The target was the thiosulfate sulfurtransferase PspE from Bacteroidota.

Target sequence: MQRLFLSLLFLMSVMTLRAQVYDLEPGIFLQMIEANPHAQVLDLRDPLEFEYRHIPGAVNIQPASVYFLEEVRNQLSASDTLYIYCRMGKSTKEVTQLLLDNGYRVIFNLRGGSVAWDAHLDKERRRKKR

Starting nanobody, numbered sequentially along its chain: QVQLVESGGGLVQAGGSLRLSCAASGFTISDAWMHWYRQAPGKEREWVAAIQFDGGSAHYADSVKGRFTISRDNAKNTVYLQMNSLKPEDTAVYYCNVIVLKPPTDVKSYWGQGTQVTVSA

The two are predicted to dock like this:
Amino acid sequence: MQRLFLSLLFLMSVMTLRAQVYDLEPGIFLQMIEANPHAQVLDLRDPLEFEYRHIPGAVNIQPASVYFLEEVRNQLSASDTLYIYCRMGKSTKEVTQLLLDNGYRVIFNLRGGSVAWDAHLDKERRRKKR
Amino acid sequence: QVQLVESGGGLVQAGGSLRLSCAASGFTISDAWMHWYRQAPGKEREWVAAIQFDGGSAHYADSVKGRFTISRDNAKNTVYLQMNSLKPEDTAVYYCNVIVLKPPTDVKSYWGQGTQVTVSA
């Protein structure tokens, strides 16, 4: 009985040691979602910003919604990595902590948000014209 | 420091097979995202395959799906790309890439020098 209890505590400890948030520069963010066609991308911005332009395949869910966690759980699996962005990259700290507290193990945040993303894409488009 | 050394490239006829290796040092591959990229003459570097860290799945570009297999050997700290049913359009320099997590929140990308694969008709 004591050995089984200690084994269960060890397994729980190992699972919690893997929960982390990482800030990715746009180039690395693109590299990672490009290399994972099933990447789960969460767009935290206003629906009008999302409708105008967004990272392809992103799901738009606003943190201010009282249904935020319910919508995230319905559309985005906690058993997989989560890629997340807002407009400027400033408001994701509280959201990422909430997601970690609710079973999302590994979260990749887009450094500088959609503004930095768009600037990166513009820079890459100009490089390719050479 | 972090090093990636690719090997296994060469000349092969269409329909043939090659196995590329990427030997890593300076980090543990079980904690990293490992990728293969390729660059054909006059083209942009393109993603080919990826294997996620620690029990993650493998992913492939549509152009190689079903023909290429990425795998890893954690004991040898090495990632492999098995390339079967090779076509002339697979001719390129193949690069190993790693994305390494550096606590608390830093992320670094490293590249190997590449290995040439040439597929003749």

All structures and binding changes described here were computed rather than measured.

## Candidate 1: W33Y

The binder's W33, in CDR1, lay against the target's M32 and F108. W33Y left the nanobody a stronger predicted binder and became the baseline. Tyrosine kept both contacts, and the binder's L101 now reached F108 too. The smaller ring probably let this hydrophobic cluster fit together better.

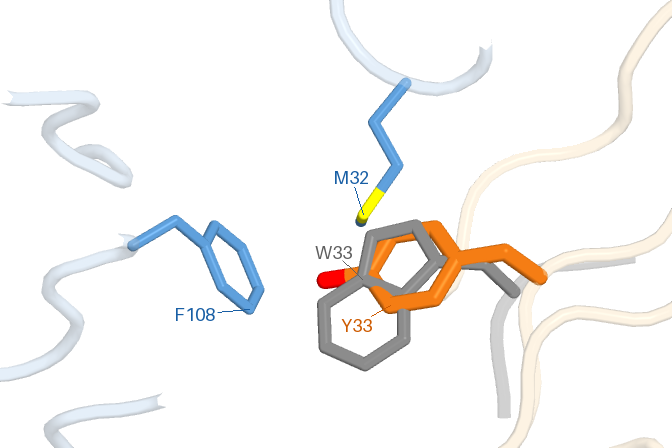
W33Y beside target M32 and F108, with the old side chain gray, the new one orange and target residues blue. Dashes in these pictures mark polar contacts in a single prediction; the discussion ignores those that don't recur across predictions.

## Candidate 2: L101P

L101, in CDR3, touched target Y22 and F108. In the predictions, L101P seemed to leave affinity about intact, and the baseline stood. Proline kept only Y22, but binder F53 met target Q20, while binder T105 touched target V21 and hydrogen-bonded to D23. These gains may have offset the loss.

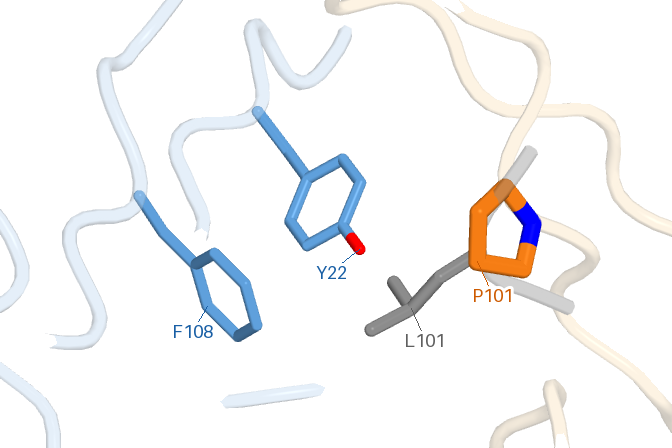
L101P with target Y22 and F108.

## Candidate 3: I99T

I99, in CDR3, nestled among target I28, Q31 and M32. Of the baseline and the I99T variant, the better predicted binder was by far the baseline. The variant could not be placed reliably on the target. A smaller, polar side chain presumably suited this largely nonpolar patch poorly.

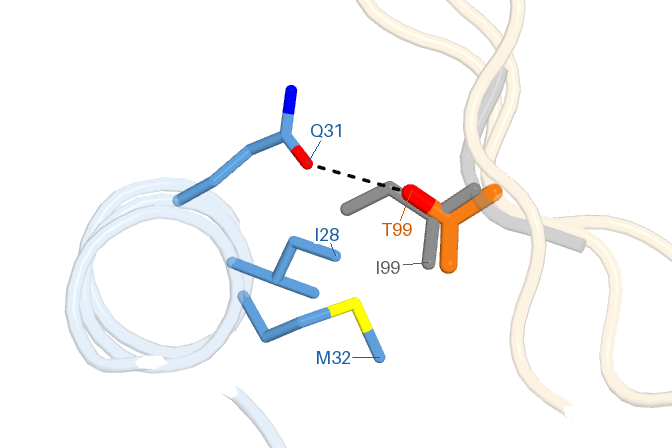
I99T with target I28, Q31 and M32.

## Candidate 4: S57A

S57, in CDR2, had no lasting contact with the target. Computed binding for S57A was essentially unaltered, and serine was retained. Alanine made no lasting contact either, suggesting that the hydroxyl mattered little.

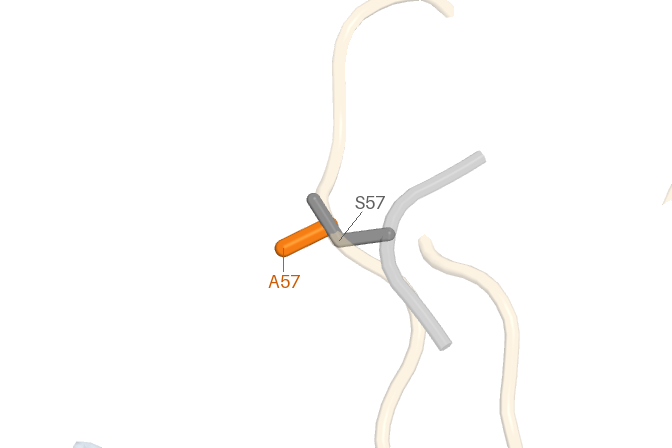
S57A, with no target residue near enough to draw.

## Candidate 5: S109W

S109, in CDR3, touched target I28 and hydrogen-bonded to Q31. In simulations of the complex, the S109W variant bound far less favorably than the baseline and was set aside. No dependable arrangement emerged. Tryptophan was probably too bulky so close to the target helix, and it lacked serine's hydroxyl.

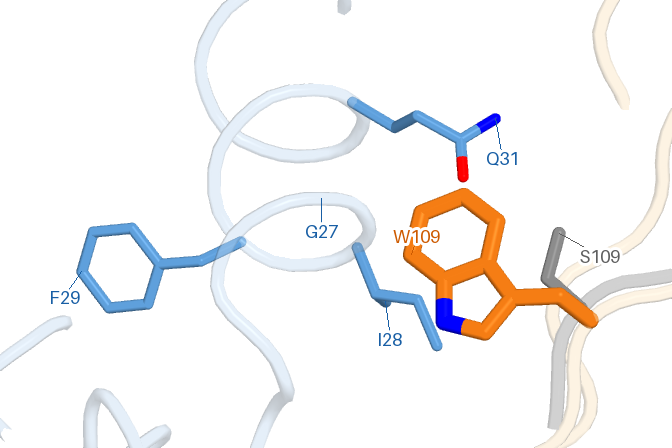
S109W laid onto the earlier design's pose, with target G27, I28, F29 and Q31.

## Candidate 6: P104I and D106W

In CDR3, P104 grazed target V21 and Y22, and D106 grazed Y22. Predicted affinity after P104I and D106W was reduced, so neither was kept. Neither new residue engaged the target steadily, and binder T105 lost its backbone hydrogen bond with target D23. The pair may have shifted the loop, though their effects could not be separated.

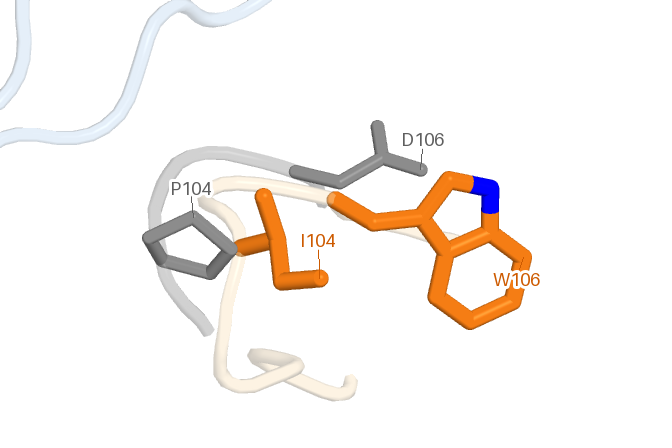
P104I and D106W, with no target residue within drawing range.

## Candidate 7: T105R

T105, in CDR3, held target D23 through a hydrogen bond between their backbones. T105R made the nanobody a stronger predicted binder and entered the baseline. Arginine preserved that bond, rested against target V21 and formed a salt bridge with D23. Its length and positive charge apparently suited a strand offering both nonpolar surface and an acidic side chain.

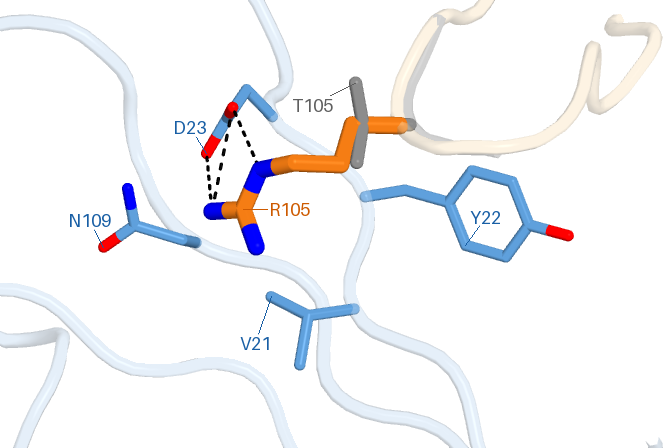
T105R with target V21, Y22, D23 and N109.

## Candidate 8: P104Q and V107A

P104 brushed target Q20, V21 and Y22, while V107, also in CDR3, lay against target Y22, L24 and I28. Together, P104Q and V107A seemed to enhance computed affinity, and both were carried forward. Q104 had no steady partner and A107 kept only I28, but binder R105 gained Y22 and binder D106 formed a salt bridge with target R111. The loop may have settled more favorably, although neither substitution could be credited alone.

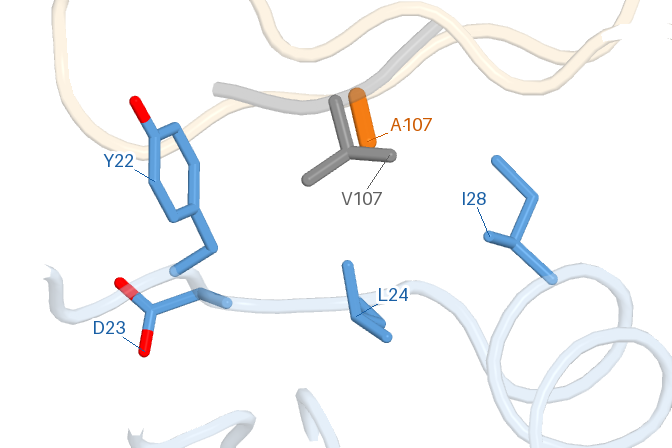
V107A with target Y22, D23, L24 and I28.

## Candidate 9: I99V and L101P

I99 contacted target I28, Q31 and M32, and L101 contacted target Y22 and F108. Between the baseline and the variant with I99V and L101P, the prediction strongly favored the baseline. V99 lost Q31, P101 lost F108, and binder R105 left Y22. New contacts from binder W47 to target P37 and binder F53 to target Q20 apparently could not compensate for shortening two hydrophobic side chains.

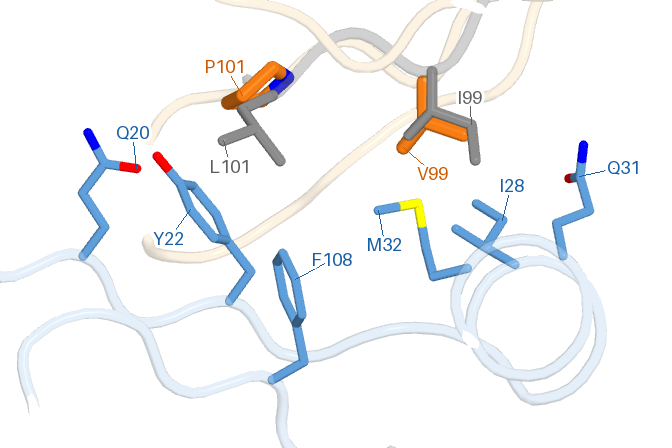
I99V and L101P with target Q20, Y22, I28, Q31, M32 and F108.

## Candidate 10: R105E

R105 lay along target V21 and Y22 and shared a backbone hydrogen bond with D23. Weaker binding was computed for R105E, so arginine stayed. Glutamate held no persistent contact, plausibly because the like charge of D23 repelled it.

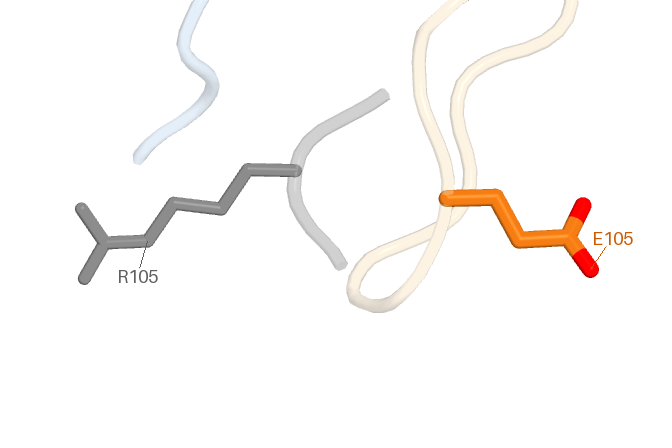
R105E, with the old binder laid onto the new pose and no target residue close enough to show.

## Candidate 11: A50N

A50, in CDR2, sat against target A35. In the modelled complex, the A50N variant bound much less favorably than the baseline and was dropped. Asparagine still touched A35, while binder R105 lost target Y22. A larger, polar group may have fitted this close approach poorly and nudged the binder aside.

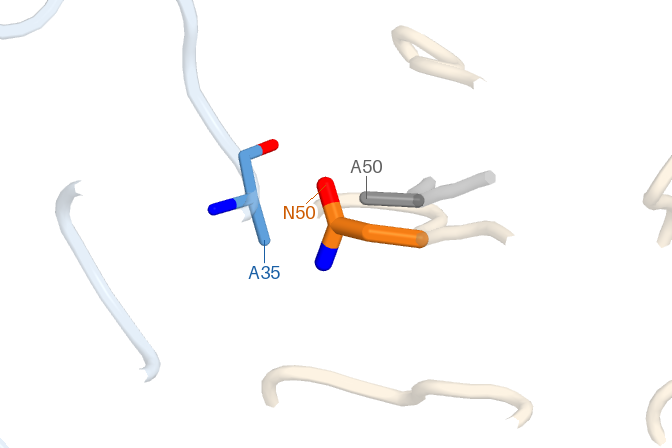
A50N with target A35.

## Candidate 12: R105P

R105 touched target V21 and Y22 and bonded to the backbone of D23. Expected affinity after R105P was sharply reduced, and the baseline held. Proline lay against D23 with a backbone hydrogen bond still present, but lost V21 and Y22, although binder Q104 picked up V21. The backbone bond apparently could not stand in for arginine's side chain.

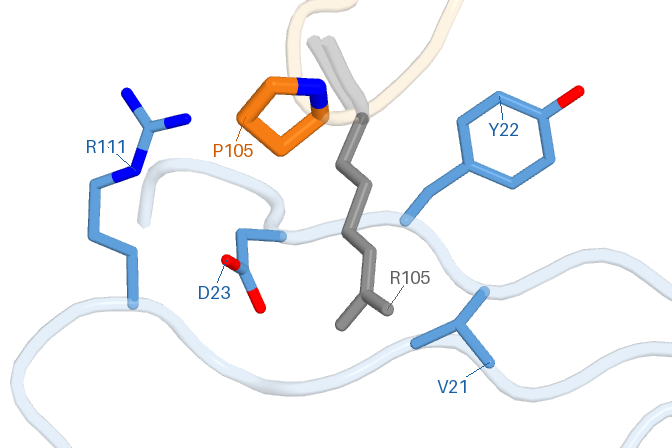
R105P with target V21, Y22, D23 and R111.

## Candidate 13: L101P and K102Q

L101 bridged target Y22 and F108, and its CDR3 neighbor K102 skimmed Y22. L101P with K102Q left a much weaker predicted binder, which was not kept. P101 lost F108 and Q102 had no stable contact, though binder W47 and F53 reached target P37 and Q20, respectively. Since L101P alone had been tolerated on an earlier baseline, the cost could have come from K102Q, the combination or the intervening loop changes.

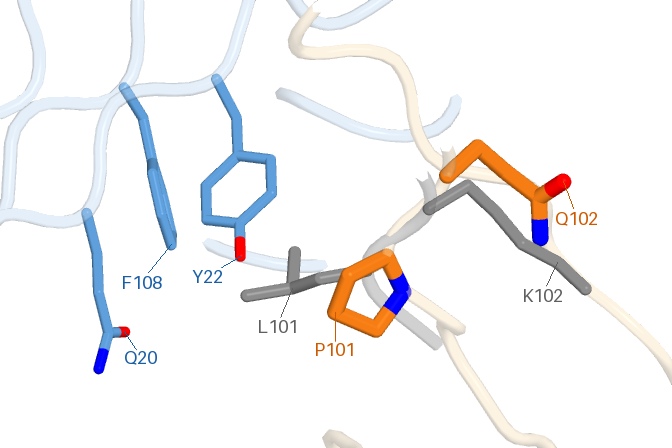
L101P and K102Q with target Q20, Y22 and F108.

## Candidate 14: H59M and R105I

H59, in CDR2, rested on target N36 and P37, while R105 engaged target V21, Y22 and D23. H59M with R105I seemed to diminish modelled affinity greatly, and both were discarded. Methionine kept histidine's partners, but isoleucine exchanged arginine's for a backbone hydrogen bond to target R111.

Binder W47 and P103 gained target P37 and Y22, respectively. However, binder A50, D106 and S109 lost, in turn, the contact with target A35, the salt bridge to R111 and the contact with I28. This suggested a broad shift, attributable to neither substitution alone.

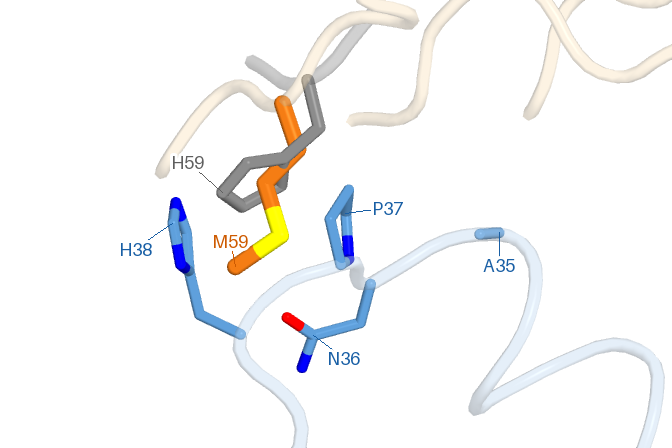
H59M with target A35, N36, P37 and H38.

## Candidate 15: Y33G

Y33 covered target M32 and F108. Of the baseline and the Y33G variant, the baseline was predicted to bind far better. Glycine lost both contacts, and although binder F53 now reached F108, it apparently could not replace the missing ring.

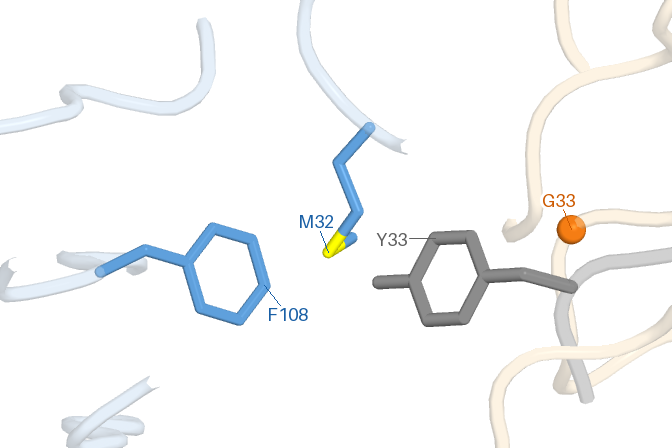
Y33G with target M32 and F108.

## Candidate 16: F53P

F53, in CDR2, had no consistent target contact in the baseline. Tighter binding was computed for F53P, which was adopted. Proline also lacked a steady partner, but binder H59 gained a hydrogen bond to target N36. The benefit was probably indirect, perhaps through the shape of CDR2.

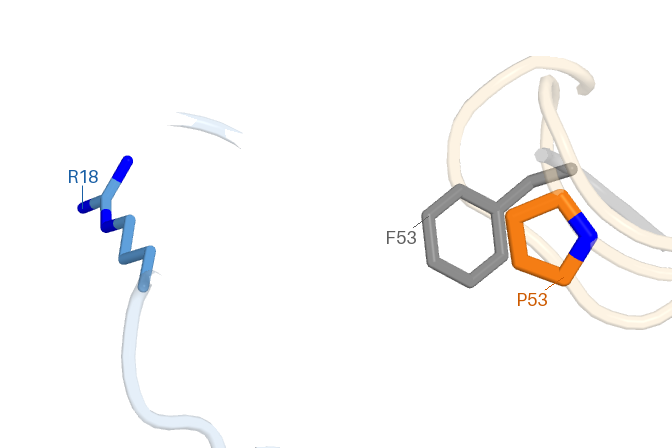
F53P with target R18.

## Candidate 17: R105N and S109D

R105 touched target V21 and Y22 and held D23 by a backbone hydrogen bond and a salt bridge. S109 touched target I28 and hydrogen-bonded to Q31. Predicted affinity after R105N and S109D was reduced, and the baseline remained. N105 kept only V21 and the backbone bond, and D109 only I28. Losses at either position could have been responsible.

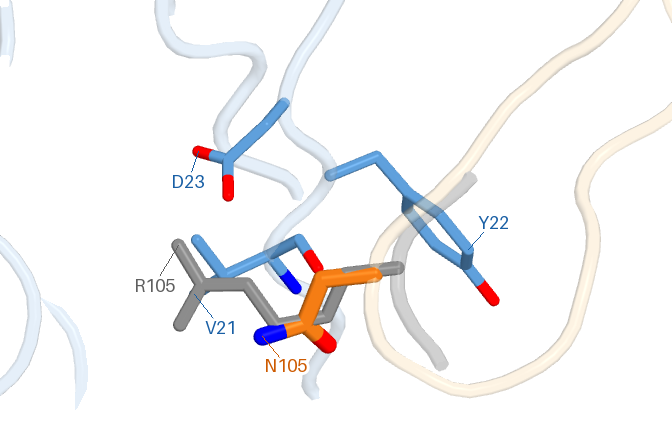
R105N with target V21, Y22 and D23.

## What the predictions favored

The best design overall was candidate 16, which carried W33Y, F53P, P104Q, T105R and V107A and was predicted to bind far better than the start.

Final sequence: QVQLVESGGGLVQAGGSLRLSCAASGFTISDAYMHWYRQAPGKEREWVAAIQPDGGSAHYADSVKGRFTISRDNAKNTVYLQMNSLKPEDTAVYYCNVIVLKPQRDAKSYWGQGTQVTVSA

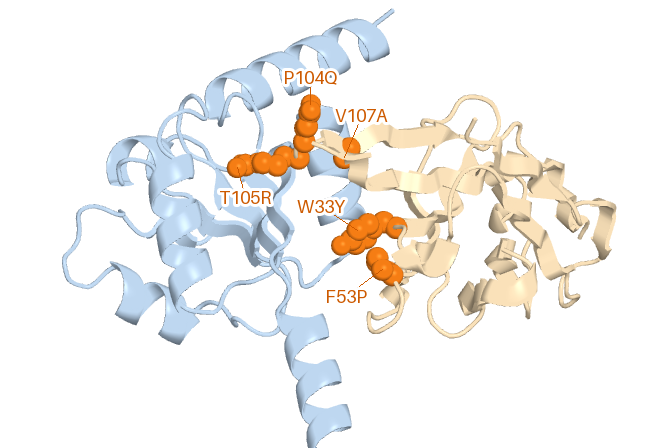
The whole final complex, with the target pale blue, the binder pale orange and side chains that differ from the start as orange spheres.

The predictions favored a binder that covered the target's Y22, I28, M32 and F108 with an aromatic ring at position 33, preferably tyrosine, and with isoleucine at 99 and leucine at 101. Small residues suited binder positions 50 and 109, close against the target helix. Binder Y37, N97 and S109 hydrogen-bonded to target Q31, while binder E44, W47 and H59 supplied surrounding contacts.

At the target's V21 to D23 strand, the preferred residue was arginine at binder position 105, combining packing, backbone pairing and complementary charge. Proline at 53 and the pairing of Q104 with A107 appeared to help indirectly, the latter alongside a salt bridge from binder D106 to target R111. The predictions disfavored removing the ring at 33, a small polar residue at 99, added bulk at 50 or 109, and glutamate or proline at 105.